# Fitting a helical minibinder to a DUF4440 protein's sheet

A β-sheet that mixes greasy, polar and charged side chains poses an awkward problem: a binder has to cover the nonpolar patches without stranding the polar groups beside them. Here the sheet belonged to a DUF4440 domain-containing protein from Halalkalibacillus sediminis, and the binder had 66 residues. All structures and binding effects below were computed, not measured.

Target sequence: MEQYFQAWNTSLISKNGDGIRNFMSRDFVGYWAHSKTKQPDPYFFDYDLEAVLKQMDDAEKSFETTSVAKRDGDQQMTILGRETNMIAGKPYRAQCMFVWKNEHGKWKLLREYIELEG

Starting binder: MTVEERYEALYERIKRAVDAASGDPEALEEVIQANFDYLAELLGDADSPEDMLGIGRAVRYLYRRQ

The binder's second and third helices lay against the sheet and nearby loops. Each candidate was built on the running best and compared with it. Mutated residues are always the binder's, and the partners they touch are the target's.

## Phe36Pro, Ala40Asp, Asp45Leu and Arg60Leu

Phe36 had touched the target's Thr66, and Ala40 its Ser67, Thr78 and Leu80. Asp45 and Arg60 had formed salt bridges with Arg71 and Glu115, respectively.

This variant was predicted to bind far less strongly than the starting design. No reliable pose emerged. A mid-helix proline, a charge beside Leu80 and the removal of salt bridges were all plausible causes.

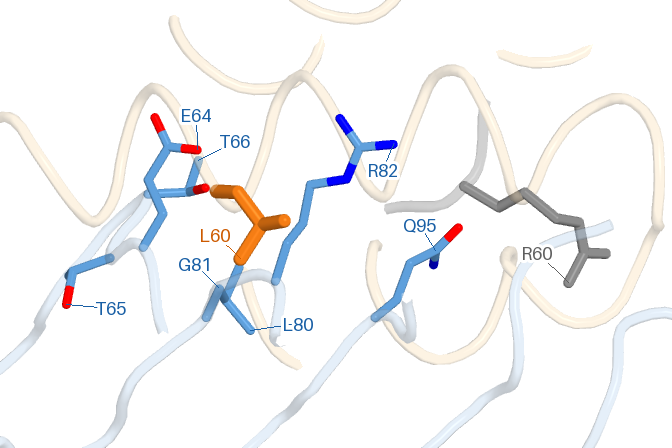
Arg60Leu overlaid on the earlier pose, with the old side chain gray, the new one orange, and target residues including Thr66, Leu80 and Arg82 blue. The close-ups each come from a single predicted structure, whose polar contacts are dashed; a bond that most other predictions lack is treated as absent in the text.

## Leu39Phe and Gly44Asp

Leu39 had only grazed Leu80, while Gly44 had brushed Arg71, Gln76 and Thr78.

Predicted affinity fell sharply, and the binder found no convincing placement. Both replacements were bigger, so these lightly touching positions may have had little spare room.

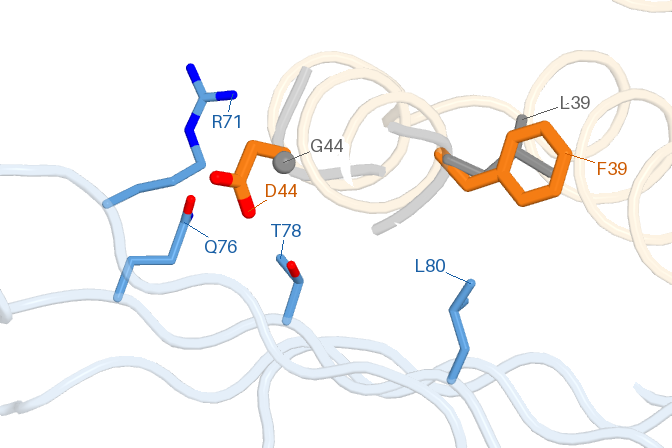
Gly44Asp and Leu39Phe overlaid on the earlier pose, near target Arg71, Gln76, Thr78 and Leu80.

## Asp45Asn, Met52Val, Leu53Ala and Ile55Val

Asp45 had paired with Arg71. In the third helix, Met52 had rested on Tyr31, Met97, Arg111 and Tyr113, Leu53 on Lys38, Pro40 and Tyr113, and Ile55 on Met97.

Together these mutations destabilized the modelled complex. Asn45 lost the salt bridge, Val52 reached only Tyr31, and Ala53 hardly met Lys38, although Val55 kept Met97. The shorter side chains probably left the target underpacked.

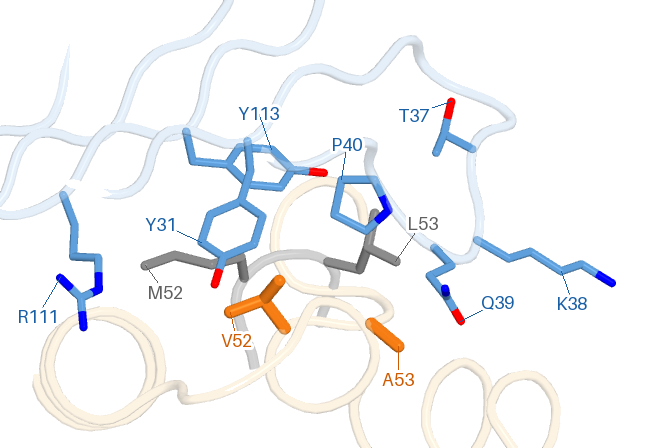
Met52Val and Leu53Ala beside target Tyr31, Lys38, Pro40 and Tyr113.

## Phe36Trp and Leu53Met

Phe36 had leaned on Thr66, and Leu53 on Lys38, Pro40 and Tyr113.

The interface was predicted to bind worse. Trp36 spread over Ser67, Ala69, Thr78 and Leu80, and Met53 added Thr37. However, the binder's Gln33 and Asp37 lost their hydrogen bonds to Thr66 and Ser67, perhaps displaced by the large indole.

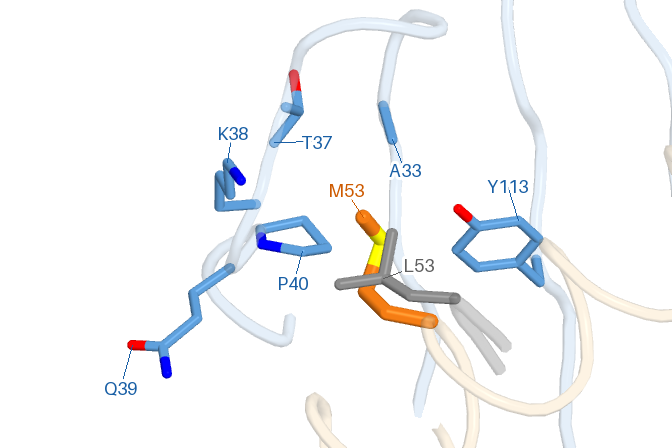
Leu53Met near target Thr37, Lys38, Pro40 and Tyr113.

## Phe36Leu, Glu41Leu, Leu43Met and Met52Tyr

Phe36 had touched Thr66, while Glu41 had met Ala69 and made a backbone hydrogen bond to Arg71. Leu43 had covered Thr78, Met97 and Val99, and Met52 had sat among Tyr31, Met97, Arg111 and Tyr113.

Against the running best, this candidate was computed to be stronger, and all four mutations were carried forward. Leu36 moved to Leu80, and Met43 traded Val99 for Leu80. Leu41 kept the old contacts and also packed against Arg71, whose stem is nonpolar. Tyr52 kept methionine's partners, plausibly fitting those aromatic neighbors better with its flat ring. The credit could not be divided.

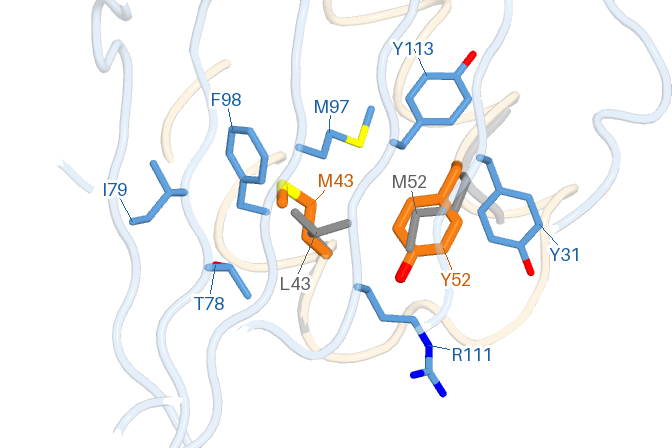
Leu43Met and Met52Tyr among target Tyr31, Thr78, Met97, Arg111 and Tyr113.

## Gln33Met, Pro49Glu, Leu53Val and Arg60Leu

Gln33 had hydrogen-bonded to the Thr66 backbone, and Pro49 had nestled against Tyr31 and Pro40. Leu53 had covered Lys38, Pro40 and Tyr113, while Arg60 had touched Ser35 and paired with Glu115.

The change seemed to hurt predicted binding badly, leaving no trustworthy pose. It may have been too costly to remove polar links while putting a charge against the target's rings.

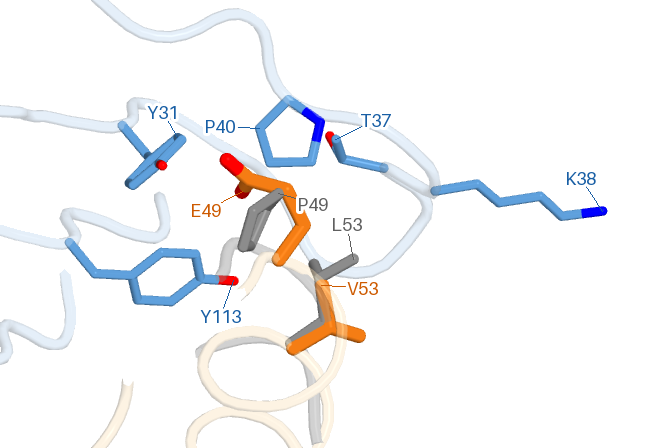
Leu53Val and Pro49Glu overlaid on the earlier pose, near target Tyr31, Lys38, Pro40 and Tyr113.

## Ala40Trp and Arg60Ser

Ala40 had sat against Ser67, its backbone bonded to Thr78. Arg60 had contacted Ser35 and Glu115.

This variant was expected to bind far less strongly than the running best. Trp40 reached Ala69, Thr78 and Leu80, but the binder shifted and lost its hydrogen bonds to Thr66 and Ser67. Ser60 touched Glu115 without a salt bridge. Tryptophan probably wedged the helix out of place.

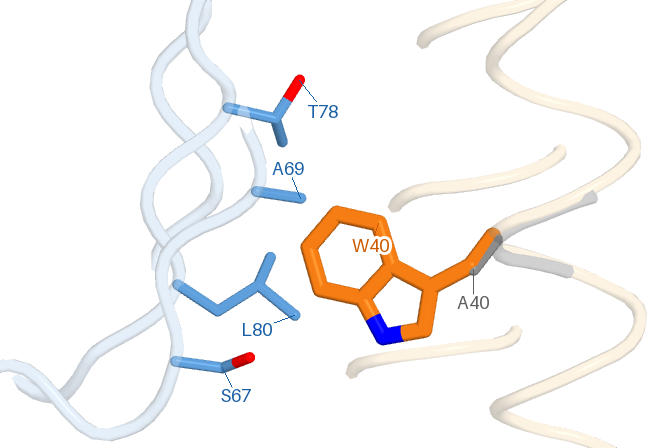
Ala40Trp near target Ser67, Ala69, Thr78 and Leu80, with the old binder overlaid on the new pose.

## Met1Gln, Leu41Glu, Met43Phe and Tyr52Trp

Met1 had made no lasting contact. Leu41 had covered Ala69 and Arg71, Met43 had touched Thr78, Leu80 and Met97, and Tyr52 had met Tyr31, Met97, Arg111 and Tyr113.

Computed affinity dropped steeply. Gln1 stayed clear of the target, and Glu41 kept only the backbone bond. Phe43 extended to Phe98, Val99 and Tyr113, but Trp52 lost Met97, and the binder's Ala40 lost Ser67 and Thr78. The enlarged side chains may have crowded the interface.

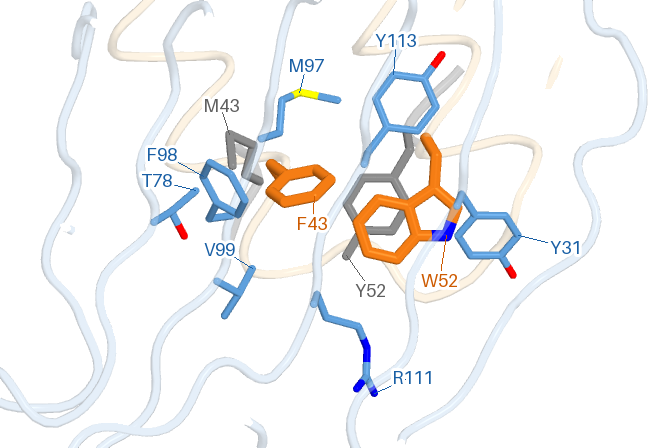
Met43Phe and Tyr52Trp among target Tyr31, Met97, Phe98, Val99 and Tyr113.

## Leu36Gln, Leu53Gln, Ile55Leu and Tyr63Gln

Leu36 had touched Leu80, Leu53 the patch around Pro40, and Ile55 Met97. Tyr63 had lain across Thr66, Arg82 and Gln95, hydrogen-bonding to Thr66 and the Gly81 backbone.

These mutations severely destabilized the predicted complex, and no dependable pose remained. Flexible, polar glutamines were probably poor substitutes for the leucines and the ring.

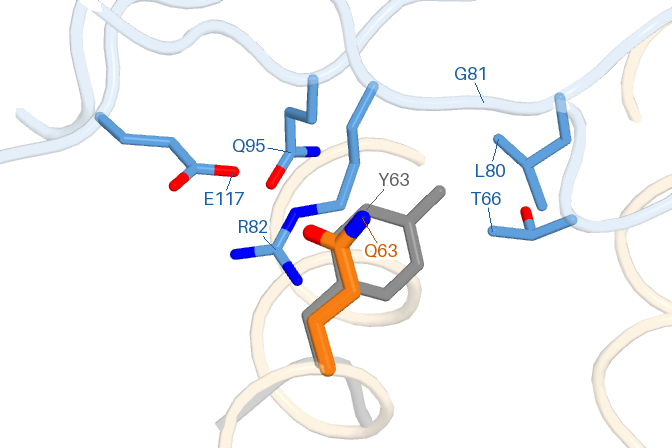
Tyr63Gln overlaid on the earlier pose, near target Thr66, Gly81, Arg82 and Gln95.

## Asp37Leu, Asp45Leu, Tyr52His and Leu53His

Asp37 had hydrogen-bonded to Ser67, and Asp45 had paired with Arg71. Tyr52 had occupied the site by Tyr31 and Arg111, and Leu53 the patch around Pro40.

The modelled interface bound about as well as before, and the mutations were not kept. In a shifted pose, Leu37 covered Ser67, Ala69, Thr78 and Leu80, while Leu45 grazed Gln76. His52 hydrogen-bonded to Tyr31 and Arg111, and His53 to Gln39. These contacts apparently offset the losses, so neither aspartate was indispensable.

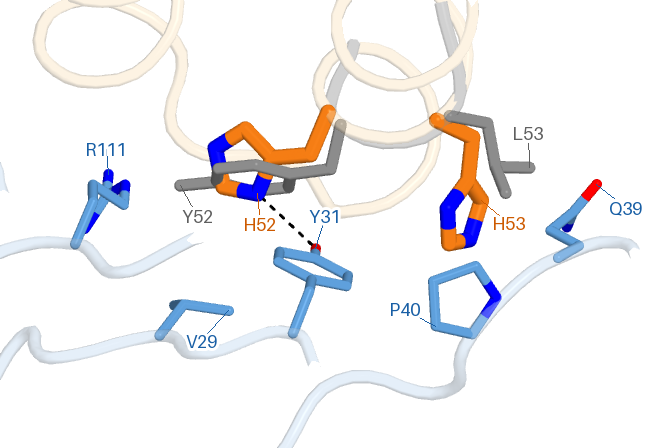
Tyr52His and Leu53His near target Tyr31, Gln39 and Arg111, with the old binder overlaid on the new pose.

## Leu53Ile and Val59Ala

Leu53 had rested on Lys38, Pro40 and Tyr113, and Val59 on Leu80 and Gln95.

The candidate and the running best were roughly equivalent in predicted binding, so the latter stayed. Ile53 kept leucine's partners, while Ala59 scarcely reached valine's, suggesting that packing at 59 contributed little.

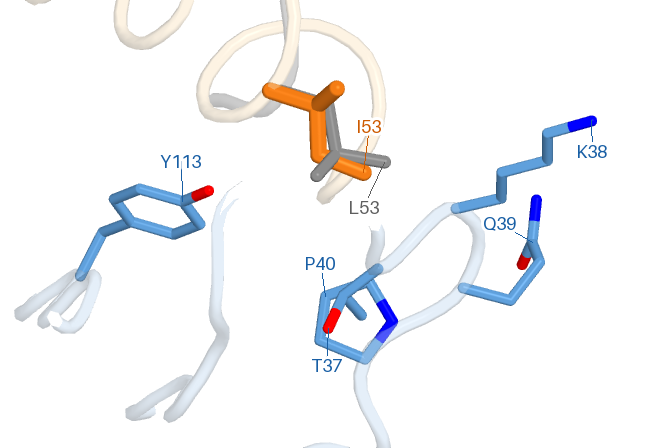
Leu53Ile beside target Lys38, Pro40 and Tyr113.

## Met43Leu and Gly56Ala

Met43 had touched Thr78, Leu80 and Met97. Gly56 had offered only a backbone hydrogen bond to Gln95.

The change seemed to help predicted binding, and this became the running best. The restored Leu43 exchanged Leu80 for Val99. Ala56 kept the bond and set its methyl against Tyr113. Alanine also favors helices more than glycine does, though either mutation could have driven the gain.

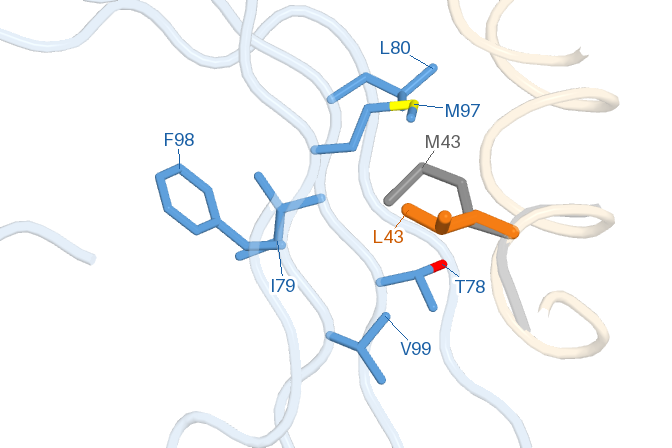
Met43Leu near target Thr78, Leu80, Met97 and Val99.

## Leu41Glu and Gln66Glu

Leu41 had packed against Ala69 and Arg71, its backbone bonded to the latter. The binder's terminal Gln66 had lacked a steady partner.

This variant was predicted to bind less strongly. Glu66 gained a salt bridge with Arg82, but Glu41 kept only Ala69. An ion pair at a mobile chain end probably could not repay the lost hold on Arg71.

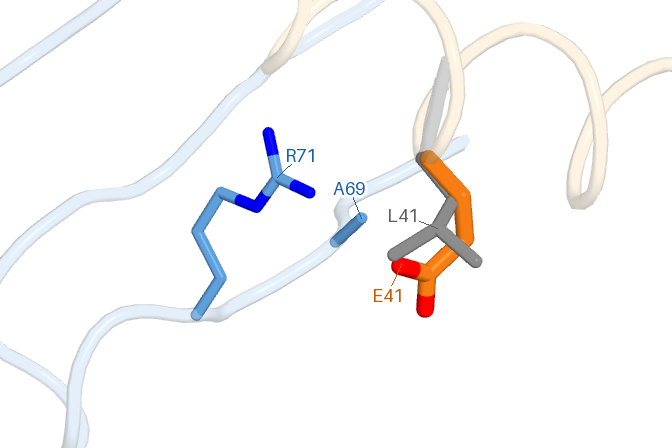
Leu41Glu beside target Ala69 and Arg71.

## Leu43Trp and Asp45Met

Leu43 had covered Thr78, Met97 and Val99, and Asp45 had paired with Arg71.

Modelled affinity decreased. Trp43 reached as far as Arg111 and Tyr113 and hydrogen-bonded to the Phe98 backbone, while Met45 only brushed Arg71. The binder's Leu41 lost Arg71 and its Tyr52 lost Met97, so the indole may have gained contacts at its neighbors' expense.

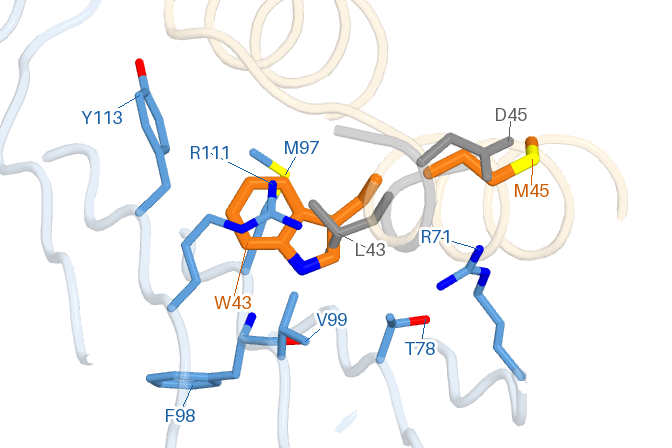
Leu43Trp and Asp45Met near target Arg71, Met97, Phe98, Arg111 and Tyr113.

## Val3Ile, Glu29Arg, Tyr52Glu and Ala56Gly

Val3 and Glu29 had made no persistent contact. Tyr52 had packed among Tyr31, Met97, Arg111 and Tyr113, and Ala56 had met Gln95 and Tyr113.

The computed complex was greatly destabilized, with no credible pose. Burying a carboxylate in the tyrosine's place was the likeliest cause, possibly compounded by losing alanine's methyl.

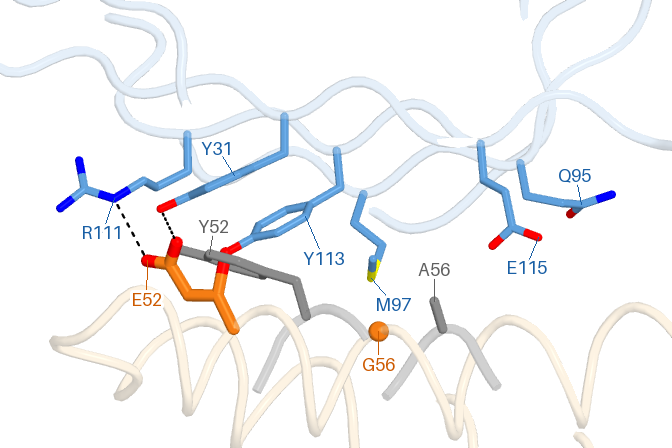
Tyr52Glu and Ala56Gly among target Tyr31, Gln95, Met97, Arg111 and Tyr113.

## Asp37Thr and Val59Ile

Asp37 had hydrogen-bonded to Ser67, and Val59 had touched Leu80.

The interface was expected to bind worse. Yet Thr37 kept the bond and Ile59 added Gln95 and Met97, so the contacts did not explain the decline.

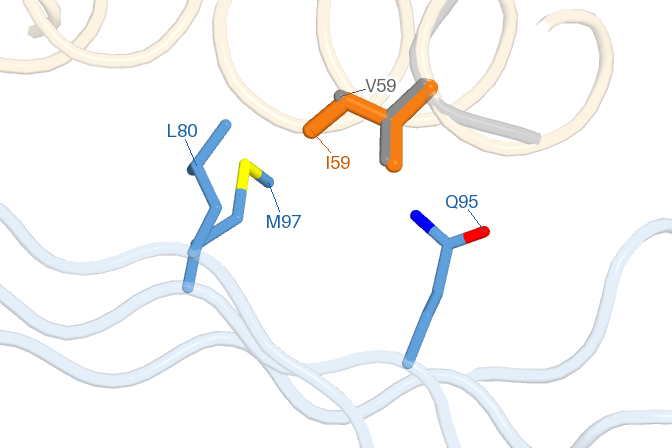
Val59Ile near target Leu80, Gln95 and Met97.

## The final design and the target's preferences

The overall best came from the Met43Leu and Gly56Ala candidate. It differed from the start by Phe36Leu, Glu41Leu, Met52Tyr and Gly56Ala, and was predicted to bind far better, with a confidently modelled interface.

Final binder: MTVEERYEALYERIKRAVDAASGDPEALEEVIQANLDYLALLLGDADSPEDYLGIARAVRYLYRRQ

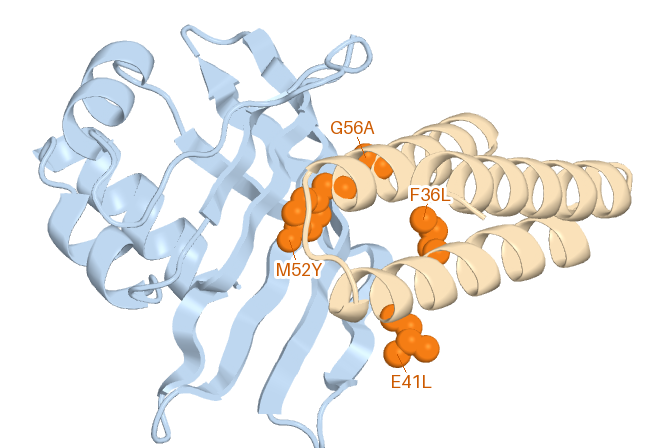
The final complex, with the target pale blue, the binder pale orange and side chains that differ from the start as orange spheres.

The predictions favored a snug, mostly nonpolar core, although every mutation was judged in company. On the binder's second helix, that meant a small Ala40, Leu41 against the target's Ala69 and Arg71, and Leu43 over Thr78, Met97 and Val99. On the third, it meant Pro49 by Tyr31, Tyr52 between Tyr31 and Tyr113, leucine or isoleucine at 53, and Ala56 against Tyr113.

Around that core, the best design kept hydrogen bonds from its Gln33, Asp37 and Tyr63 to the target's Thr66 and Ser67, plus salt bridges from its Asp45 and Arg60 to Arg71 and Glu115. The aspartates appeared replaceable when other contacts compensated.

The predictions disfavored candidates with tryptophan at binder positions 36, 40, 43 or 52, acidic residues at 40, 41, 44, 49 or 52, or small side chains at both 52 and 53. Extra contacts tended not to pay when they displaced existing ones.